Researcher: The target is a cupin domain-containing protein from Actinomycetes: MRIVRSTETRRTATPAAVMTTLASPTLGDAPFPLWRVEAAPGTAGPLHRVDAPQIWTLTAGTVTVEEGAVEGDTVEGGAAETGGEATELAAGDTLVIPAGQDRRFTPGPAGFTAIVAGPAGMRAAVPAAPDQLVDLAWAA

The starting nanobody, numbered sequentially along its chain: QVQLVESGGGLVRTGGSLRLSCAASGSGVIILSAKWYRQAPGLQREWIATIYLEGGIEYASSVEGRFTGSRENEETVYLYLNNLEPEDTAVYYCEVEIFLGTRYYWGQGTQVTVSS

Structure prediction before any mutation:
């Protein structure tokens, strides 16, 4: 067995959130990554997708998750829509996100903390450039 | 590593036009937003436009109608400066946010000089 001590974890910050790698292929020889996300209040992340499924379990705070709009939702004449459905999650809730599902996370008033897992080698994209895949550095 | 370069400045007469470019290079670079600023000598930096990945563009009132932003692709945005006046003389900067990037990026700026 391998132990990754809390002092050995790897921290990666973006403007939207701090990701702490708890285990990964390069940290503890794990077959897939596990990381913690910590986000401050009020700042929505970008709309994006990942080419693999992910499991998100909230451990603190709240977050609103918006599913991406179906193409055509921006047509004139309808009510203004900012995306697909929006759902609030609280500590203890678990979200399973399919591969390719667009999503945006908006932290609640206290921010949020979550633990995330998914397959090794997952990559992300934005809907505007779906074929430009970006590696998740914290998952490597 | 991400590098950001502003370009397209130069000397132009009153009423002239220029196209400024803000280009990010690096592996997997996607600009989420690009903010254009300008700074004339002795003055505070002035925000002039923001170009978002999702197609939205915001302009400061001082330039609206004369300047037009656009996105060439995920790595490059433009700012078209039309009907230039001597008061538009400044160094123009682009600040970008990169998808999954670890900071905001700036370039060295590009000089725009408008003569009468």
């Amino acid at each position: 067995m391998r132990i990754v001590r809390s002092t050995e974890t790897r921290r990666t910050a973006t403007p939207a959130a701090v990701m702490t790698t708890l285990a990964s292929p390069t940290l503890g020889d794990a077959p897939f990554p596990l990381w913690r996300v910590e986000a401050a209040p009020g700042t929505a992340g970008p709309l994006h997708r990942v080419d693999a499924p992910q499991i998100w379990t909230l451990t603190a705070g709240t977050v609103t998750v918006e599913e991406g709009a179906v193409e055509g939702d921006t047509v004139e004449g309808g009510a203004a829509e900012t995306g697909g459905e929006a759902t609030e999650l609280a500590a203890g809730d678990t979200l399973v996100i399919p591969a390719g599902q667009d999503r945006r996370f908006t932290p609640g008033p206290a921010g949020f903390t979550a633990i995330v897992a998914g397959p090794a080698g997952m990559r992300a994209a934005v809907p505007a450039a779906p074929d430009q895949l970006v590696d998740l550095a914290w998952a490597a | 590593q991400v590098q950001l370069v502003e370009s397209g400045g130069g000397l132009v007469r009153t009423g002239g036009s220029l196209r400024l470019s803000c280009a990010a290079s690096g592996s997997g670079v996607i600009i989420l937003s690009a903010k254009w600023y300008r700074q004339a000598p002795g003055l505070q930096r002035e925000w002039i436009a923001t170009i978002y990945l999702e197609g939205g563009i915001e302009y400061a009132s001082s330039v609206e109608g004369r300047f037009t932003g656009s996105r060439e692709n995920e790595e490059t945005v433009y700012l078209y400066l039309n009907n230039l006046e001597p008061e538009d003389t400044a160094v123009y900067y682009c600040e970008v946010e990169i998808f999954l990037g670890t900071r905001y990026y700036w370039g060295q700026g590009t000089q725009v000089t408008v003569s009468s």

Modeller: All structures and binding effects here are computed by a model, not measured.

Researcher: What does L32Y/L53I/G101T do? In the binder, L32 of CDR1 rests against target P46, L53 of CDR2 meets V126 and A128, and G101 of CDR3 grazes A13, T14 and P15.

Modeller: It ranks far worse than the starting design, which remains the baseline. The model cannot place this variant reliably, so there are no new contacts to interpret, and no single swap can be blamed.

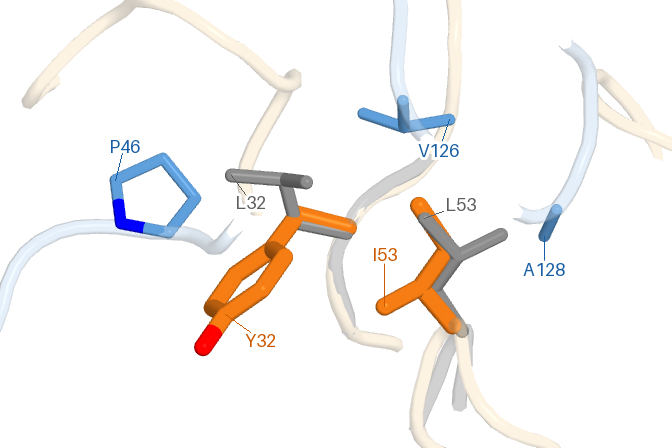
Binder swaps L53I and L32Y near target P46, V126 and A128, with old side chains gray, new ones orange and target residues blue. Each close-up shows one of several predicted models, with close polar atoms joined by dashes; the description keeps to bonds found in a majority of the models.

Researcher: And G28N/G101T/T102P? G28 in CDR1 just brushes target V134, while G101 and T102 skim the target's T12 to P15 stretch.

Modeller: Computed binding goes down, and the pose is uncertain. Replacing two glycines and adding a proline restricts the loop backbones, which might matter, but I have no contacts to support that.

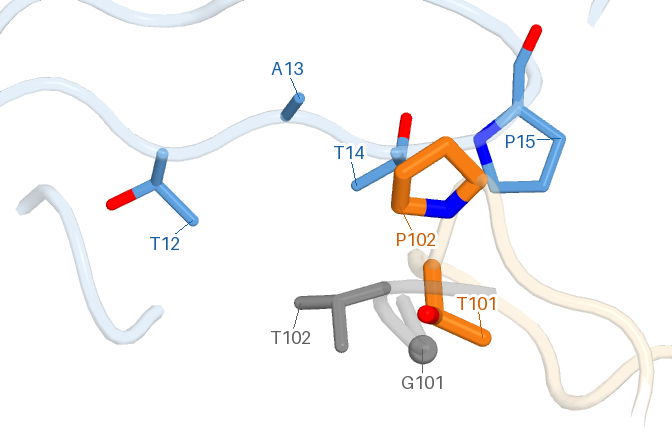
T102P and G101T beside target T12, A13, T14 and P15.

Researcher: Suppose those light contacts, G28 with target V134 and T102 with T12 to T14, get larger hydrophobic residues: G28F/T102L.

Modeller: That variant scores far below the baseline, with no dependable pose. One or both sites may not suit a bulky greasy group.

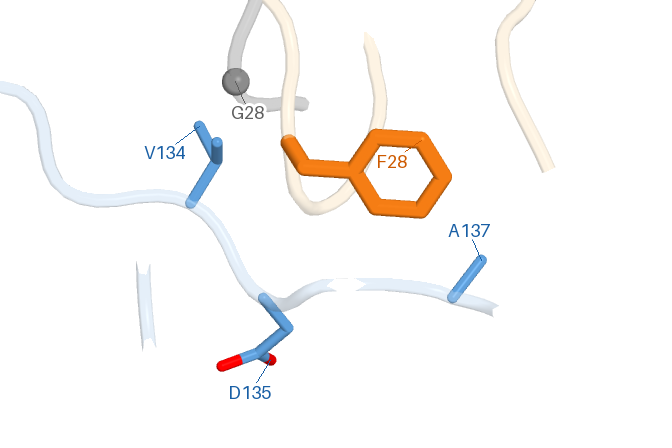
G28F with target V134, D135 and A137.

Researcher: What about F99M/T102I? F99 in CDR3 sits among target P46, H48, A124, A125, V126 and V134, and T102 lies loosely by T12 to T14.

Modeller: By the model, it is much less likely to bind, and no clear placement emerges. Flexible methionine may fill that largely hydrophobic site less well than a flat ring, though T102I could also contribute.

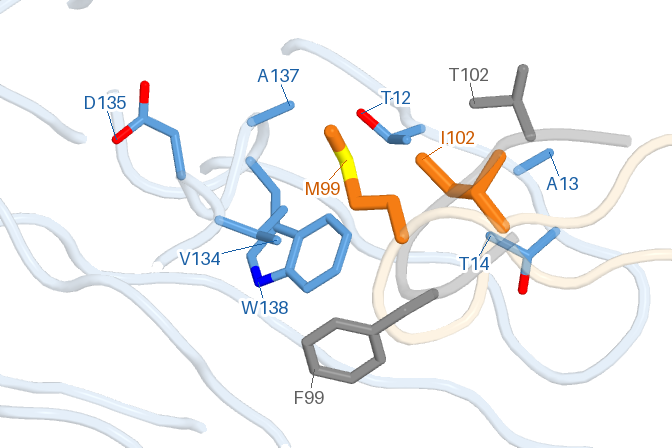
F99M and T102I with target T12 to T14, V134 and W138.

Researcher: How does L32Y/L53I/T102P fare? L32 starts against target P46, L53 against V126 and A128, and T102 only near T12 to T14.

Modeller: It ranks better and becomes the baseline. Y32 keeps P46, reaches V126, and hydrogen-bonds to target R104 and the L47 backbone. I53 retains V126, P102 brushes A13 to P15, and binder I30 loses V126. Tyrosine plausibly helps by offering both a ring and a hydroxyl. Still, the first variant has the same swaps at 32 and 53, so the difference lies in CDR3: having T102P, lacking G101T, or both.

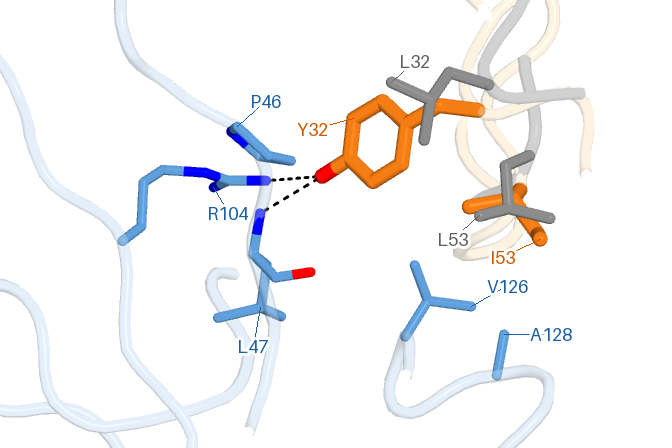
L32Y and L53I among target P46, L47, R104, V126 and A128.

Researcher: On that baseline, what happens with G28N/G101T? The glycines lightly touch target V134 and A13 to P15, respectively.

Modeller: The pair is predicted to be deleterious, so neither is kept. N28 only grazes L133 and V134, and T101 stays as peripheral as the glycine. Binder E97 even gains contact with target P15, so the contacts don't explain the drop.

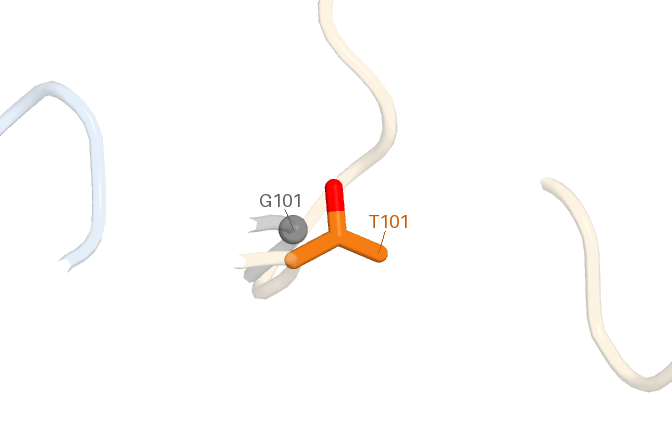
Close-up of G101T, with no target residue near enough to be drawn.

Researcher: And G28N/E58D? G28 is at the edge of target V134, and E58 in CDR2 has no lasting contact with the target.

Modeller: Computed binding goes up, and both swaps join the baseline. N28 now hydrogen-bonds to target Q132 and the L133 backbone, and binder V29 adds a backbone hydrogen bond to Q132. D58 remains out of contact. The asparagine amide may be fastening CDR1 to this loop, though it makes no such bonds in the previous variant, and an indirect effect of D58 is possible.

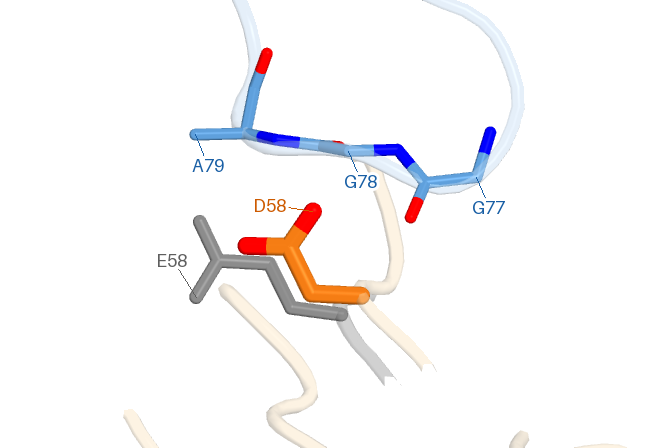
E58D with target G77, G78 and A79.

Researcher: What about G101T/R103G/Y104N, all in CDR3? G101 skims target A13 to P15, R103 brushes P15, and binder Y104 leans on P15.

Modeller: This scores above the baseline and replaces it. The pose shifts: T101 still skims the same stretch, G103 brushes A13, and N104 has no steady partner. N28 lies against Q132 and L133 but loses its hydrogen bond to Q132, I30 trades Q132 for V126, and Y32 loses its bond to the L47 backbone. Shedding two large side chains may let the binder reseat, though the contacts alone don't explain the gain. The effect of G101T seems to depend on its neighbours.

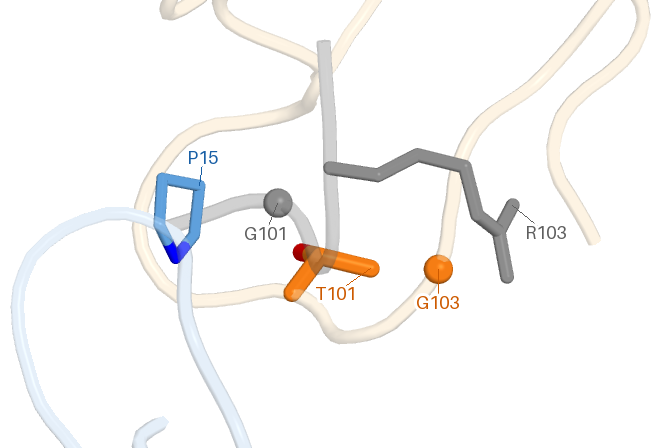
G101T and R103G near target P15.

Researcher: Then N28G/E54D/T101G? N28 lies against target Q132 and L133, bonding to the L133 backbone, and T101 grazes A13 to P15. E54 in CDR2 touches P46, hydrogen-bonds to the L47 backbone and forms a salt bridge with target R104.

Modeller: It ranks far worse. D54 has no stable contact, G28 merely brushes V134, and G101 stays peripheral. Binder I30, Y32 and P102 lose V126, A16 and T12, respectively, although F99 gains A124 and V134. Aspartate keeps the charge but is one carbon shorter, probably too short to reach R104. Losing the N28 contacts may add to the cost.

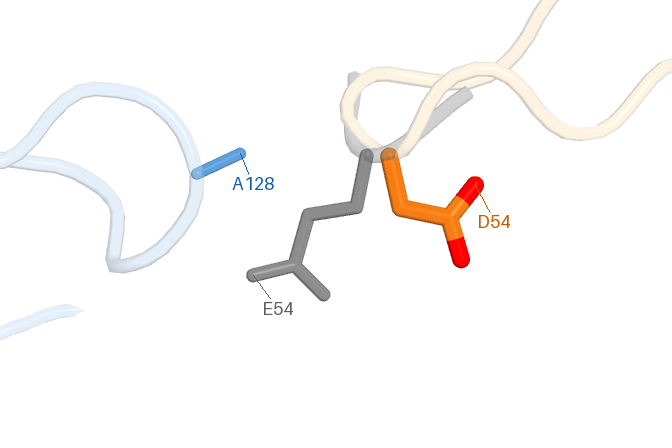
E54D with target A128.

Researcher: What of V29T/Y32W/P102M? The V29 backbone bonds to target Q132, Y32 covers P15, A16 and P46, and P102 rests on T12.

Modeller: Computed binding drops sharply. T29 still bonds to Q132, W32 meets the same three residues, and M102 lies against A13. But N28 gives up Q132 and L133, backbone bond included, for V134, while I30 picks up Q132 and F99 gains A124. CDR1 may be pushed out of its favored position, though which swap does that is unclear.

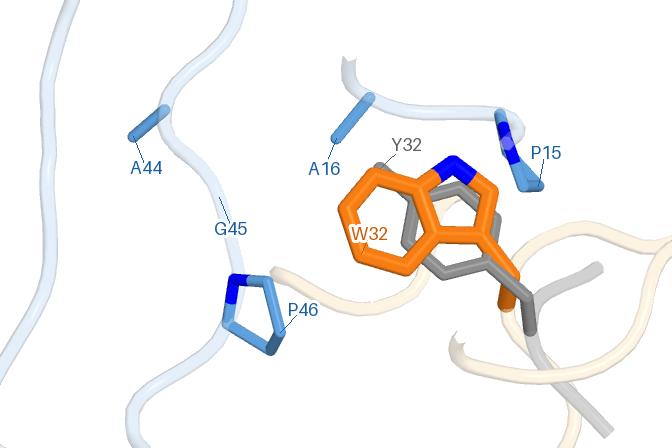
Y32W among target P15, A16, A44, G45 and P46.

Researcher: How about I53F/E97D/G103L? I53 now rests on target P46, E97 in CDR3 on P15, and G103 just reaches A13.

Modeller: The combination is predicted to be strongly deleterious, and the model settles on no trustworthy pose. Added bulk at 53 or 103 could crowd the fit, or the shorter acid could lose P15.

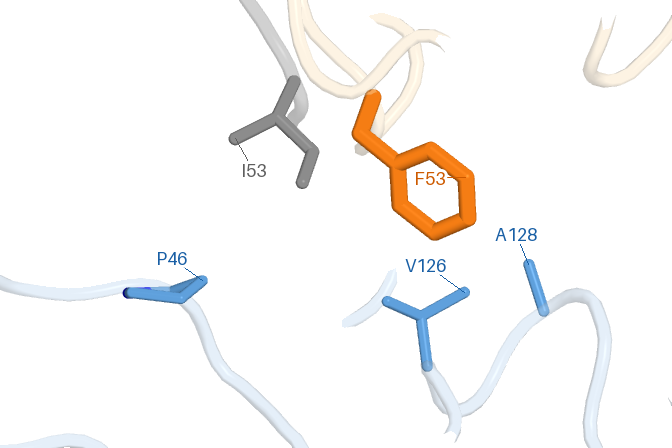
I53F near target P46, V126 and A128.

Researcher: And N28G/L100A/P102T? N28 holds target Q132 and L133, L100 in CDR3 nestles against V134 and W138, and P102 meets T12.

Modeller: That lands far below the baseline in the ranking. G28 only grazes L133 and V134, and A100 keeps W138 but loses V134. T102 gains a hydrogen bond to the A13 backbone, and F99 adds A124 and V134. Those gains apparently cannot offset a smaller hydrophobic side chain at 100 and the lost CDR1 bond.

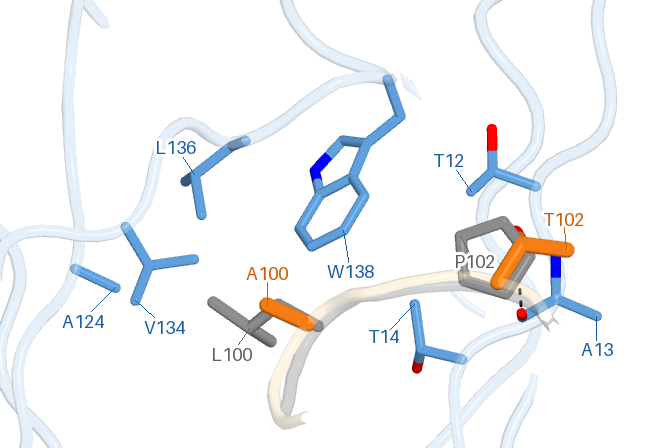
L100A and P102T with target T12 to T14, V134 and W138.

Researcher: What does I53Y/E97R/F99P give? I53 touches target P46, E97 touches P15, and F99 sits against P46, H48 and V126.

Modeller: The model finds it far less likely to bind and cannot position it with confidence. Proline removes the aromatic ring and constrains CDR3, a plausible cause, but the charge reversal at 97 and the larger residue at 53 come with it.

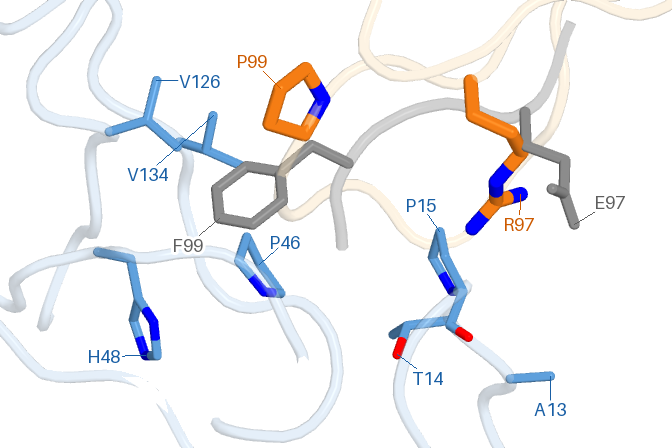
F99P and E97R with target P15, P46, H48 and V126.

Researcher: And V29Y/E54D/L100G? V29 bonds through its backbone to target Q132, E54 engages P46, L47 and R104, and L100 contacts V134 and W138.

Modeller: It ranks far worse, with no reliable structure for the complex. Shortening E54 and removing the L100 side chain probably weakens two anchors at once. The part played by Y29 is unknown.

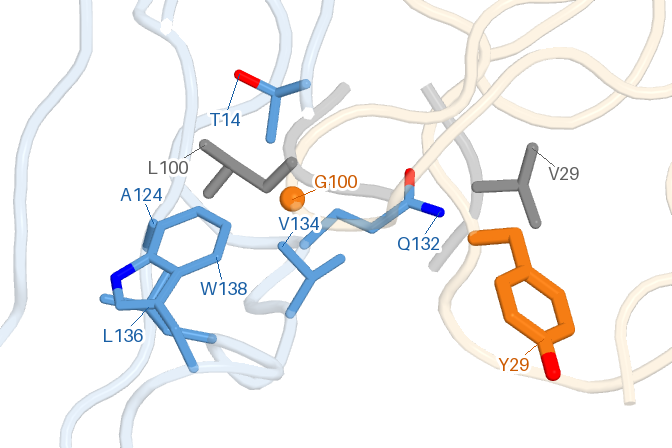
L100G and V29Y with target Q132, V134, L136 and W138.

Researcher: What about Y32S/E54I? Y32 spans target P15, A16 and P46, while E54 meets P46, bonds to the L47 backbone and pairs with R104.

Modeller: Predicted binding falls steeply, and the placement is uncertain. Serine offers little surface to the prolines and isoleucine cannot form a salt bridge, so either could be responsible.

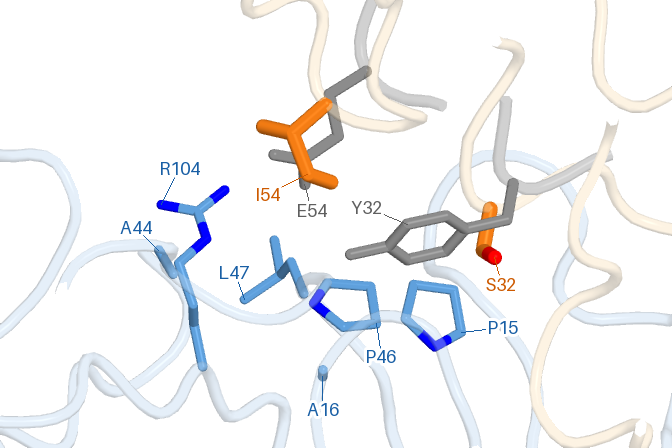
E54I and Y32S with target P15, A16, P46, L47 and R104.

Researcher: Which design comes out best overall?

Modeller: The one carrying G28N/L32Y/L53I/E58D/G101T/T102P/R103G/Y104N. It ranks far better than the start, and its predicted interface is confident: QVQLVESGGGLVRTGGSLRLSCAASGSNVIIYSAKWYRQAPGLQREWIATIYIEGGIDYASSVEGRFTGSRENEETVYLYLNNLEPEDTAVYYCEVEIFLTPGNYWGQGTQVTVSS

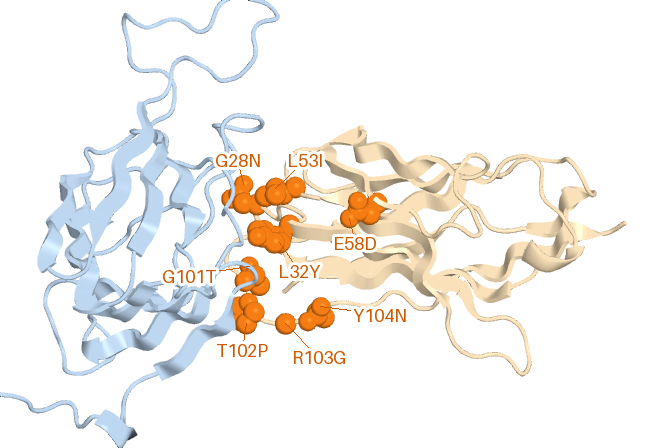
The whole final complex, with the target pale blue, the binder pale orange and side chains that differ from the start as orange spheres.

Researcher: So what does this target want from a binder?

Modeller: The predictions favor hydrophobic contact with a few well-placed polar anchors. Binder F99 supplies a ring against target P46, H48 and V126, L100 an aliphatic chain against V134 and W138, and I30 another against V126 and V134. Y32 covers P15, A16 and P46, helped by I53 on P46 and E97 on P15. Position 54 appears to need glutamate's length and charge to reach target R104 and the L47 backbone. N28 and the V29 backbone hydrogen-bond to the Q132 and L133 loop, and P102 rests on T12.

The predictions argue against shortening or neutralizing E54, shrinking L100, removing the rings at 32 or 99, and placing aromatics at 53 or large hydrophobics at 102. Every variant changes several residues together, so these preferences are inferred from combinations, and a swap that suits one setting may not suit another.